Side-chain substitutions in a minibinder against a bacterial coiled-coil protein

The starting design was a helical minibinder of 94 residues that lay with its first two helices against a helical surface of the target, a coiled coil domain-containing protein from Gammaproteobacteria. All structures and binding effects described here were predicted computationally, and none was measured.

Target sequence: MSKHEYTEKLKKQLAEWEVDIERLETKLDQASDEYKVKLDETLAELKSKRAEIKQKFDKLEDAAEEAWEDVKEGLELAWDSLKLGFLSAKSEFMDKEKD

Starting binder sequence: SLVGHAIRRLRRVIRRARPITARGPASPGALQALLQILQGALNVVRAAKQVARADREGDPRRNARYLRELDEIRRQVRQLIARLREIEAERAGQ

Structure prediction before any mutation:
């Protein structure tokens, strides 16, 4: 897969991920006081992971061809961390009963 | 599953990092890039363990296996990071 093909794929994935974050933000607006603090903290963490991915993406676009594979690997790990974090948040705040 | 996918990626990262760490990265930039990758791997381990621990709907034997594999991966990643930091210190101290 070429660098250009990878960056276009990642842009599409980032757009999908933005929708997932917006869904959680909607849940925060509807959350009971009981969950609001914890959901807000979780959402802040997911937004931090989003910022990290965007920073690494900028780095990938600037990387020389021989260096971009390492930047790509870091992006894939950040992406995995985000997906796992979102799955954990969904299980805790969307499908799980309190206590 | 997302945990299984993460474990496969983490094993690939270790497989690629091990020979680079053994010979020493070619430049300070390459060393820092590899350290950043391995730190990202630790973040994935933490997130994956959280998912596997919380999963009550999945097969408990599979999830226990995942947790053991993630612990071993974490140990291996920490060893690589420690070795890279030693190399970094040796090169900085001249």
């Amino acid at each position: 897969m070429s660098k250009h093909e990878y960056t276009e794929k990642l842009k599409k994935q980032l757009a999908e991920w933005e929708v997932d974050i917006e869904r959680l933000e909607t849940k925060l607006d509807q959350a009971s006081d009981e969950y609001k603090v914890k959901l807000d903290e979780t959402l802040a963490e997911l937004k931090s992971k989003r910022a990290e991915i965007k920073q690494k993406f900028d780095k990938l676009e600037d990387a020389a061809e021989e260096a971009w594979e390492d930047v790509k690997e870091g992006l894939e790990l950040a992406w995995d961390s985000l997906k796992l974090g979102f799955l954990s948040a969904k299980s805790e705040f969307m499908d799980k009963e309190k206590d | 599953s997302l945990v299984g996918h993460a474990i496969r990626r983490l094993r690939r990262v270790i497989r690629r990092a091990r020979p680079i760490t053994a010979r020493g990265p070619a430049s300070p930039g390459a060393l820092q890039a590899l350290l950043q990758i391995l730190q990202g791997a630790l973040n994935v381990v933490r997130a994956a363990k959280q998912v596997a621990r919380a999963d009550r709907e999945g097969d408990p034997r599979r999830n226990a296996r995942y947790l053991r594999e993630l612990d071993e991966i974490r140990r291996q990643v920490r060893q690589l990071i420690a070795r890279l930091r030693e190399i970094e210190a040796e090169r900085a101290g001249q």

On binder helix 1, R9, R12 and R16 formed salt bridges with an acidic stretch of the target comprising E73, E76 and D80. Binder V13 rested against target E73 and L77, and binder L2 against target K83 and L87. On helix 2, I37, V44, A47 and V51 followed the target surface from D70 to L87, while Q36 and Q50 hydrogen-bonded to target K59 and S88, respectively. Each step introduced one or two mutations into the binder, always working from the best design so far.

For the Q36->D variant, binding was expected to be stronger than that of the starting design. The glutamine on helix 2 had hydrogen-bonded to target K59, whereas the aspartate had no stable partner, so the contacts did not explain the gain. The mutation was carried forward.

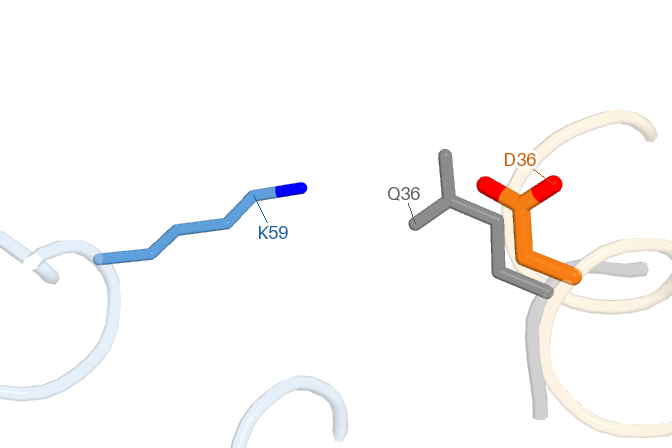
Binder Q36->D near target K59, with the old side chain in gray, the new one in orange and the target in blue. In every panel, a dashed line is a polar contact in that particular model; the text counts only contacts that most of the models share.

With A47->D, the binder was predicted to grip the target better. Alanine at this helix 2 position had only touched target L84. Aspartate kept that contact and added a salt bridge to target K49 and a hydrogen bond to target S81, which suggested that the gain came from engaging polar groups a methyl group could not. This variant became the best design so far.

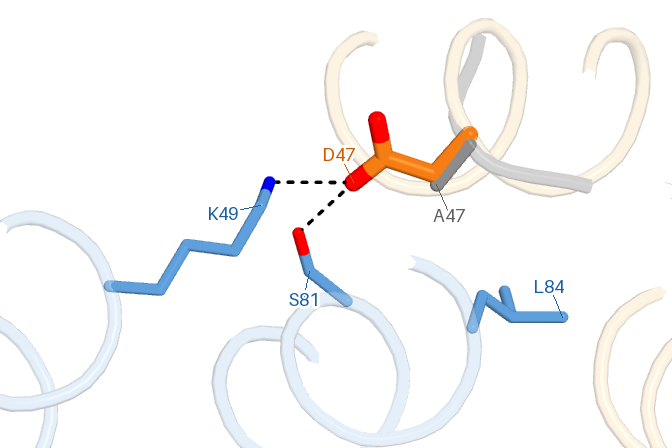
Binder A47->D with target K49, S81 and L84.

Next, L2->F and R9->F were examined together on helix 1. Predicted binding was greatly diminished, and the binder adopted a different pose. L2 had lain against target K83 and L87, whereas F2 met L87, K90, S91 and M94. R9 had lain across target L77 and formed salt bridges with E76 and D80, whereas F9 rested against D80, K83, L84 and L87. Losing those charge pairs may have unseated the helix, but the two effects could not be separated, and both mutations were discarded.

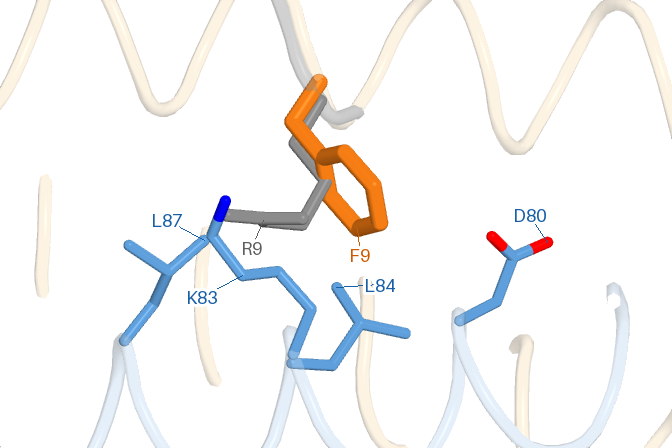
Binder R9->F with target D80, K83, L84 and L87, the old binder overlaid on the new pose.

For the variant combining A33->R and Q50->R, binding was expected to be stronger than that of the best design so far. A33 had made no lasting contact, but R33 lay along target A67 and D70 and formed a salt bridge with the latter. Farther along helix 2, Q50 by then only grazed target S88, and R50 paired instead with target E45. Both arginines thus complemented acidic residues, although this step could not apportion the gain. Both were retained alongside D36 and D47.

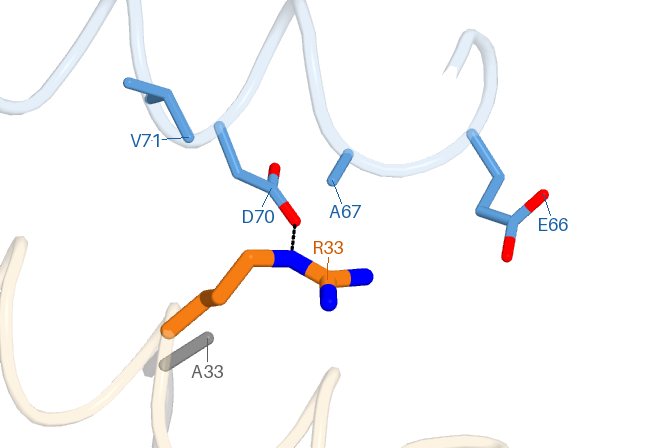
Binder A33->R with target E66, A67, D70 and V71.

With V51->Q, the modelled grip was about the same. Like valine, glutamine on helix 2 lay against target L84 and L87, and it also hydrogen-bonded to target S88. That bond may merely have offset the cost of placing an amide beside leucines. V51 was kept.

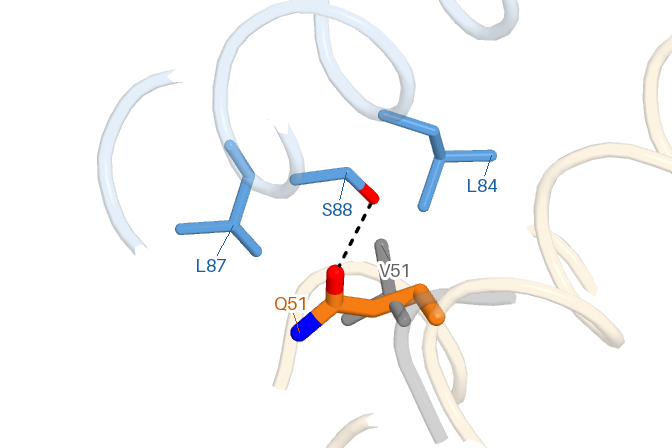
Binder V51->Q with target L84, L87 and S88.

The following step examined R46->K on helix 2. Predicted binding was essentially unaffected. The arginine had stood near the similarly charged target K49, while the lysine made no persistent contact, so any repulsion relieved was probably small. The mutation was not adopted.

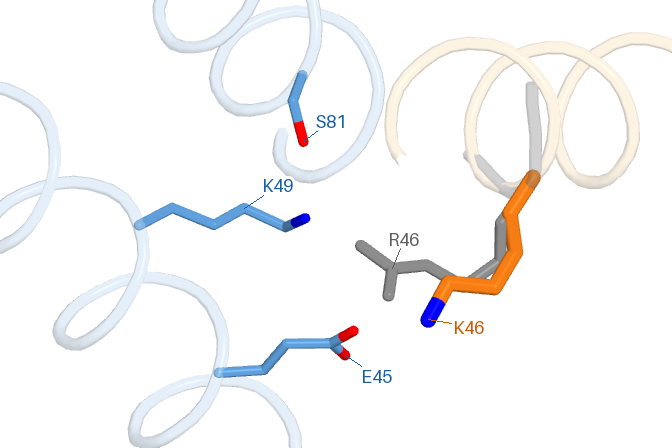
Binder R46->K with target E45, K49 and S81.

For the L10->I variant, expected binding was on par with the best design so far. Either isomer on helix 1 only brushed target L77, consistent with a marginal role at the interface. Binder V13 also lost its contact with that leucine, at no evident cost. L10 remained.

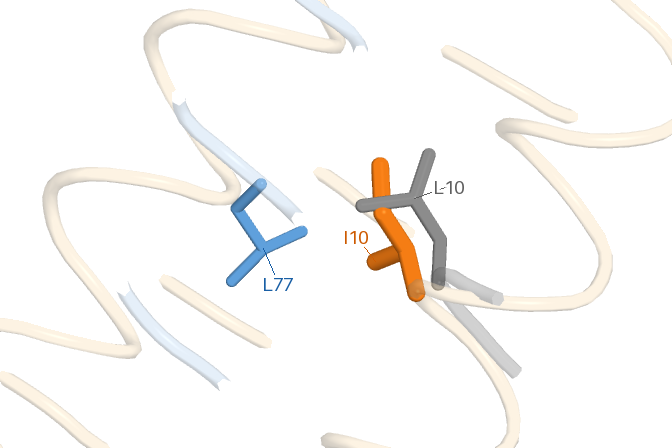
Binder L10->I with target L77.

With L2->M, the binder was predicted to hold the target about as well as before. Methionine met the same target residues as leucine did in the best design so far, namely K83, L84 and L87. A flexible hydrophobic side chain of similar size apparently served equally well, and L2 was left in place.

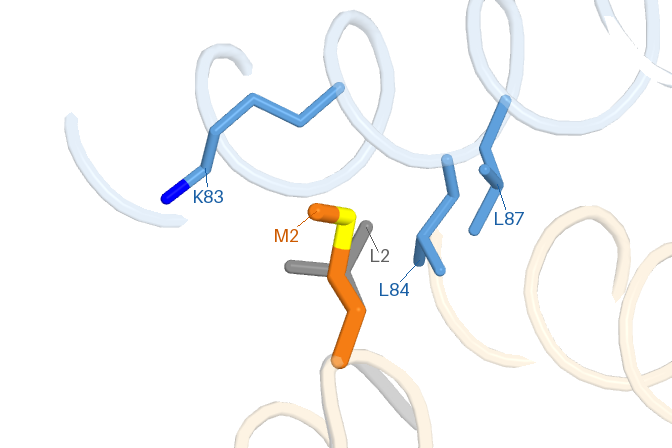
Binder L2->M with target K83, L84 and L87.

I37->S and E57->R were then examined as a pair. Computed binding was little changed. Isoleucine on helix 2 had rested against target D70 and E73; serine touched only E73 but hydrogen-bonded to it, perhaps compensating for the lost packing. Binder position 57, in a loop, had no regular target partner with either charge. Neither mutation was kept.

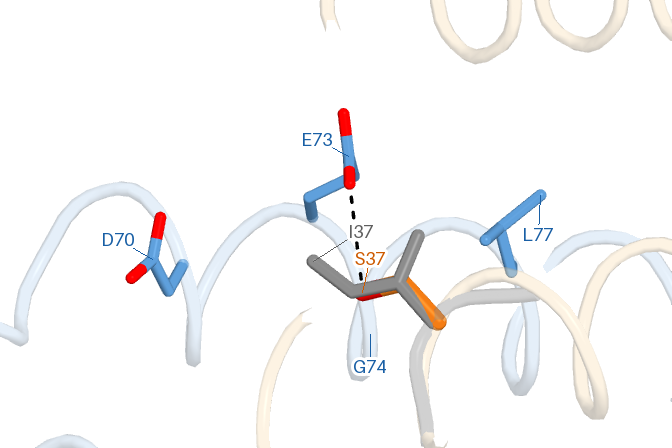
Binder I37->S with target D70, E73, G74 and L77.

For the R46->Y variant, binding was expected to match that of the best design so far. Tyrosine removed the positive charge near target K49 without settling against the target itself, and binder D47 gained packing against target S81. As with lysine, the result implied that the like charges had cost little. R46 stayed.

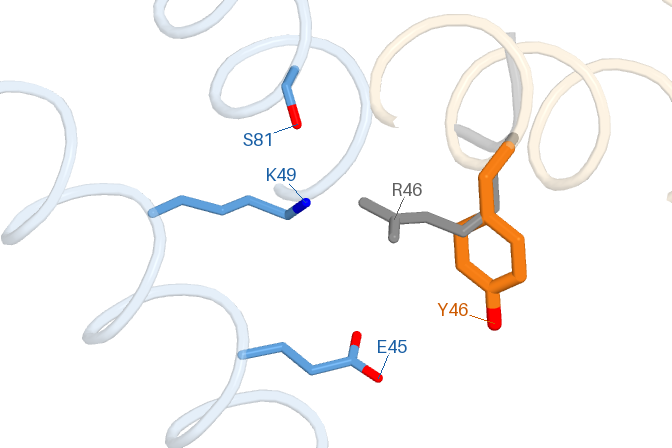
Binder R46->Y with target E45, K49 and S81.

With D47->W, the binder was predicted to grip the target less well. Tryptophan spread over target E45, S81, L84, G85 and S88, but gave up the salt bridge to K49 and the hydrogen bond to S81. The mutation also removed a negative charge near target E45, and binder R46 left the vicinity of K49 to pair with E45, while binder V51 reached target S88. None of this made up the loss. Since aspartate had outperformed both a small and a large hydrophobic residue, its polar interactions seemed more valuable than added surface, and it was retained.

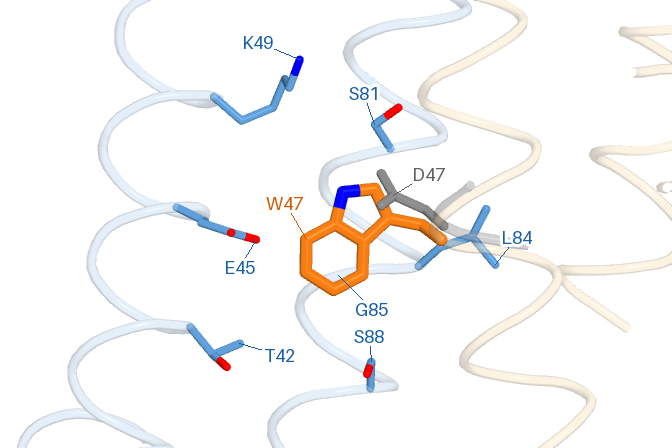
Binder D47->W with target E45, K49, S81, L84, G85 and S88.

Another step examined I37->H with N43->H, both on helix 2. Predicted binding was diminished. H37 kept the isoleucine's contacts with target D70 and E73, added G74, and hydrogen-bonded to the backbone of D70 and G74. N43 had skimmed target S81, whereas H43 had no consistent contact. Meanwhile, binder R33 lost its packing against target A67 and D70. The ring at position 37 may have disturbed this nearby arginine, but neither histidine was tested alone. The pair was set aside.

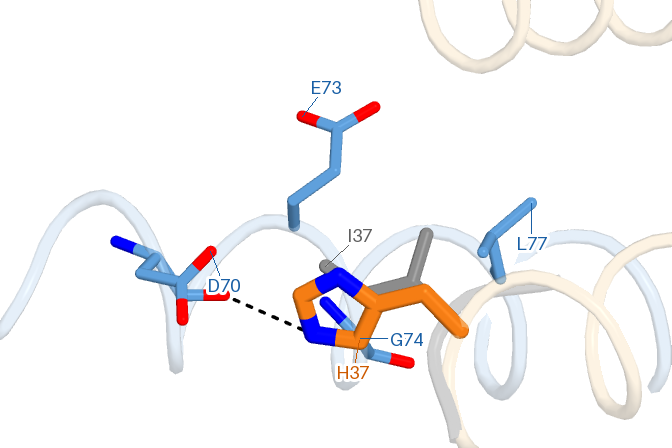
Binder I37->H with target D70, E73, G74 and L77.

For the P28->A variant, expected binding was level with the best design so far. Neither proline nor alanine at this site early in helix 2 engaged the target in a sustained way, which probably explained the tolerance. P28 was kept.

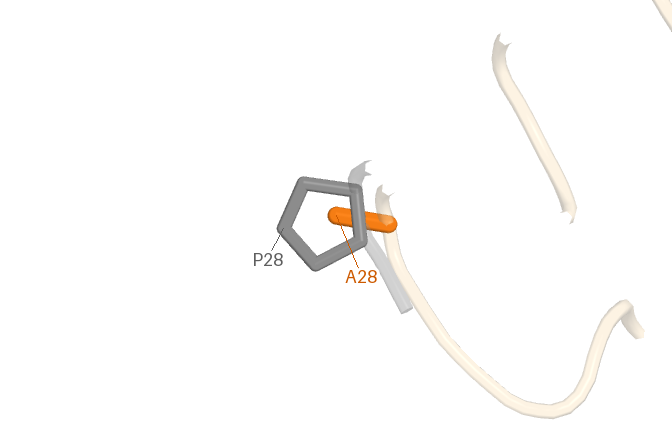
Binder P28->A, with no target residue near enough to be drawn.

With V3->R, the computed grip stayed much the same. Valine on helix 1 had made glancing contact with target L84, and arginine found no stable partner, although binder V51 gained contact with target S88. Position 3 appeared peripheral, and the mutation was not carried forward.

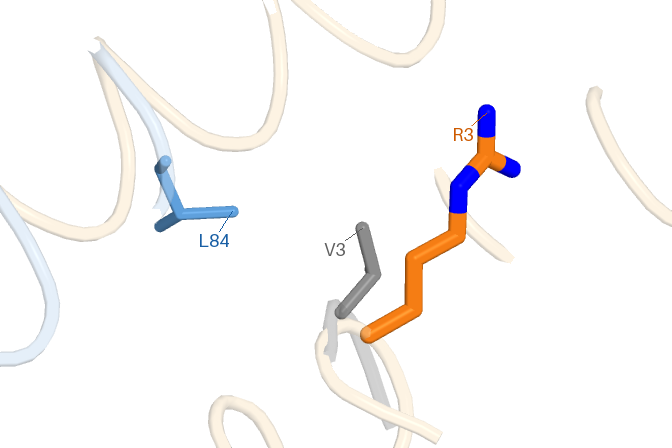
Binder V3->R with target L84.

R50->K was then examined together with R75->A. Predicted binding was effectively unchanged. Lysine lost the arginine's salt bridge and only lightly touched target E45 and S88, while binder position 75 on helix 3 had no lasting contact in either form. The bridge to E45 therefore appeared dispensable. Both arginines remained.

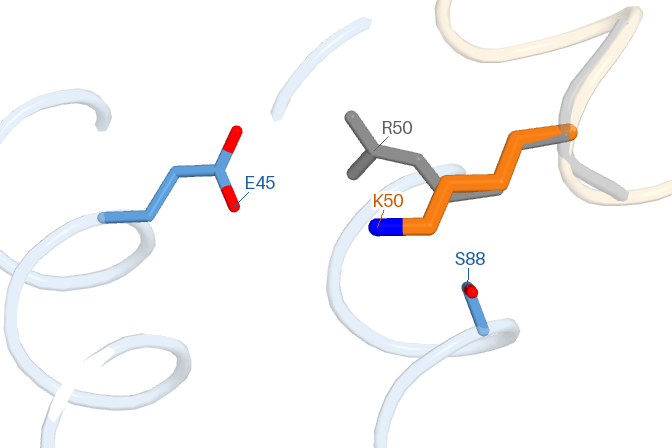
Binder R50->K with target E45 and S88.

For the N63->H variant, binding was expected to be comparable to that of the best design so far. This position lay on helix 3, where neither asparagine nor histidine maintained contact with the target. N63 was retained.

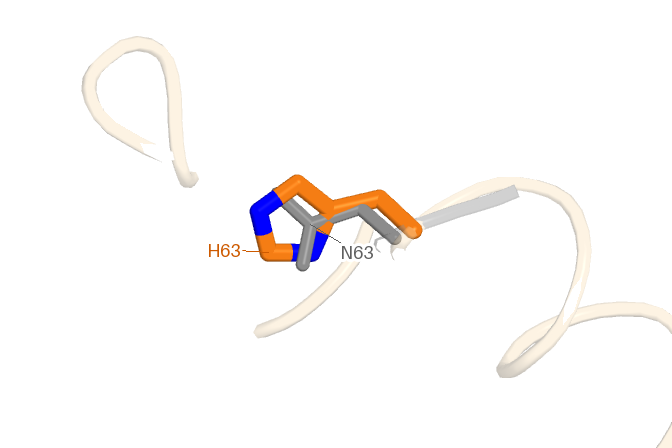
Binder N63->H, with no target residue within drawing range.

With R50->V, the binder was predicted to grip about equally well. Valine could not pair with target E45 and merely grazed S88. Binder D47 was no longer close to the like charge of target E45, and binder V51 lost contact with target L87. These shifts may have partly cancelled, but together with the lysine variant they suggested that position 50 did not require a salt bridge. The mutation was not adopted.

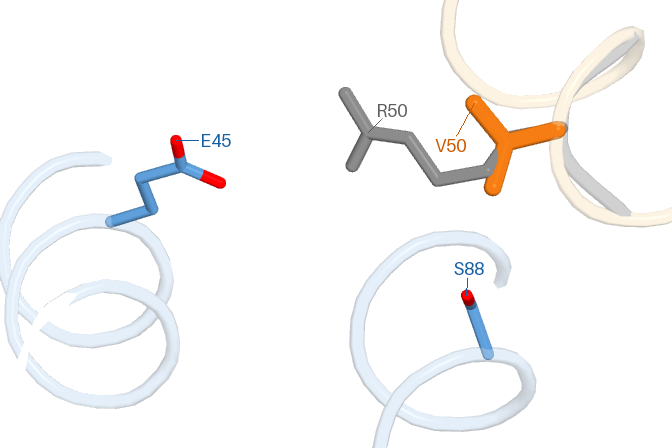
Binder R50->V with target E45 and S88.

R33->F was examined next. Predicted binding was sharply diminished. Phenylalanine lay against target D70 and V71 but lacked the arginine's salt bridge to D70 and its contact with A67, and binder I37 also lost contact with D70. An uncharged ring was probably a poor partner for this carboxylate. Given the tolerance at position 50, R33 appeared to be the more important of the two arginines introduced together, and it was kept.

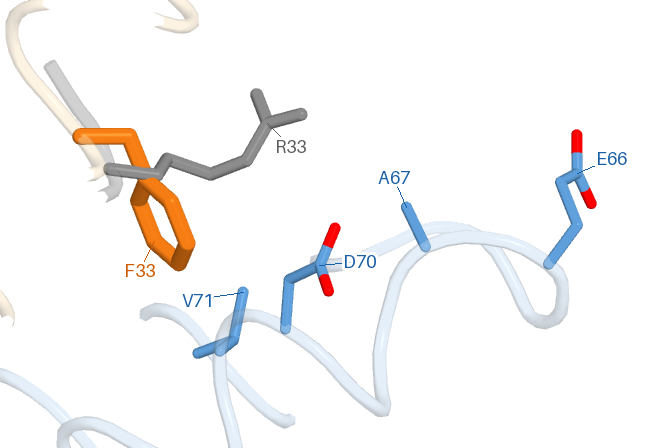
Binder R33->F with target E66, A67, D70 and V71.

The best design overall was the one reached in the fourth step, carrying A33->R, Q36->D, A47->D and Q50->R. It was predicted to bind far better than the starting design, and its interface was modelled with confidence.

Final binder sequence: SLVGHAIRRLRRVIRRARPITARGPASPGALQRLLDILQGALNVVRDAKRVARADREGDPRRNARYLRELDEIRRQVRQLIARLREIEAERAGQ

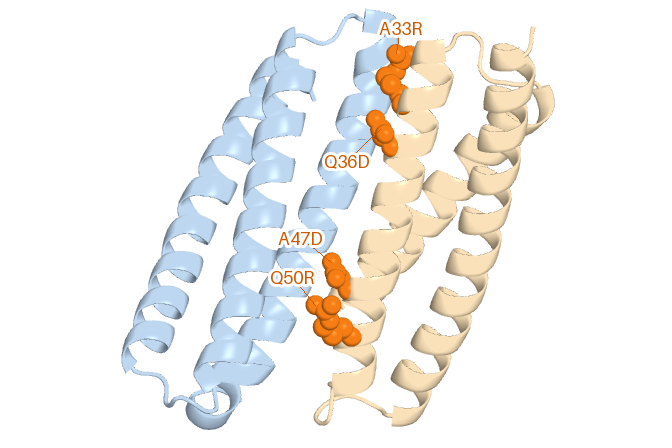
The whole final complex, with the target in pale blue, the binder in pale orange and side chains that differ from the start as orange spheres.

Taken together, the predictions favored a binder that matched the target's charges around a strip of hydrophobic contacts. The clearest preferences lay on helix 2: arginine at position 33, paired with target D70, and aspartate at position 47, reaching target K49 and S81. Aspartate was also favored over glutamine at position 36, for reasons the contacts did not reveal. On helix 1, R9 paired with target E76 and D80, and R16 with target E73, although neither arginine was varied alone. Aliphatic side chains completed the interface, with binder V13 and V44 against target L77, binder I37 against target D70 and E73, and binder L2, A48 and V51 on the patch formed by target L84 and L87.

The predictions tolerated methionine at binder position 2, serine at 37 and glutamine at 51, and were largely indifferent to the changes tried at 3, 10, 28, 46, 50, 57, 63 and 75. They disfavored exchanging the salt-bridging residues at 33 or 47 for aromatic ones, even where the ring covered more of the target. Phenylalanines at both 2 and 9, and histidines at both 37 and 43, were likewise combinations that the predictions argued against.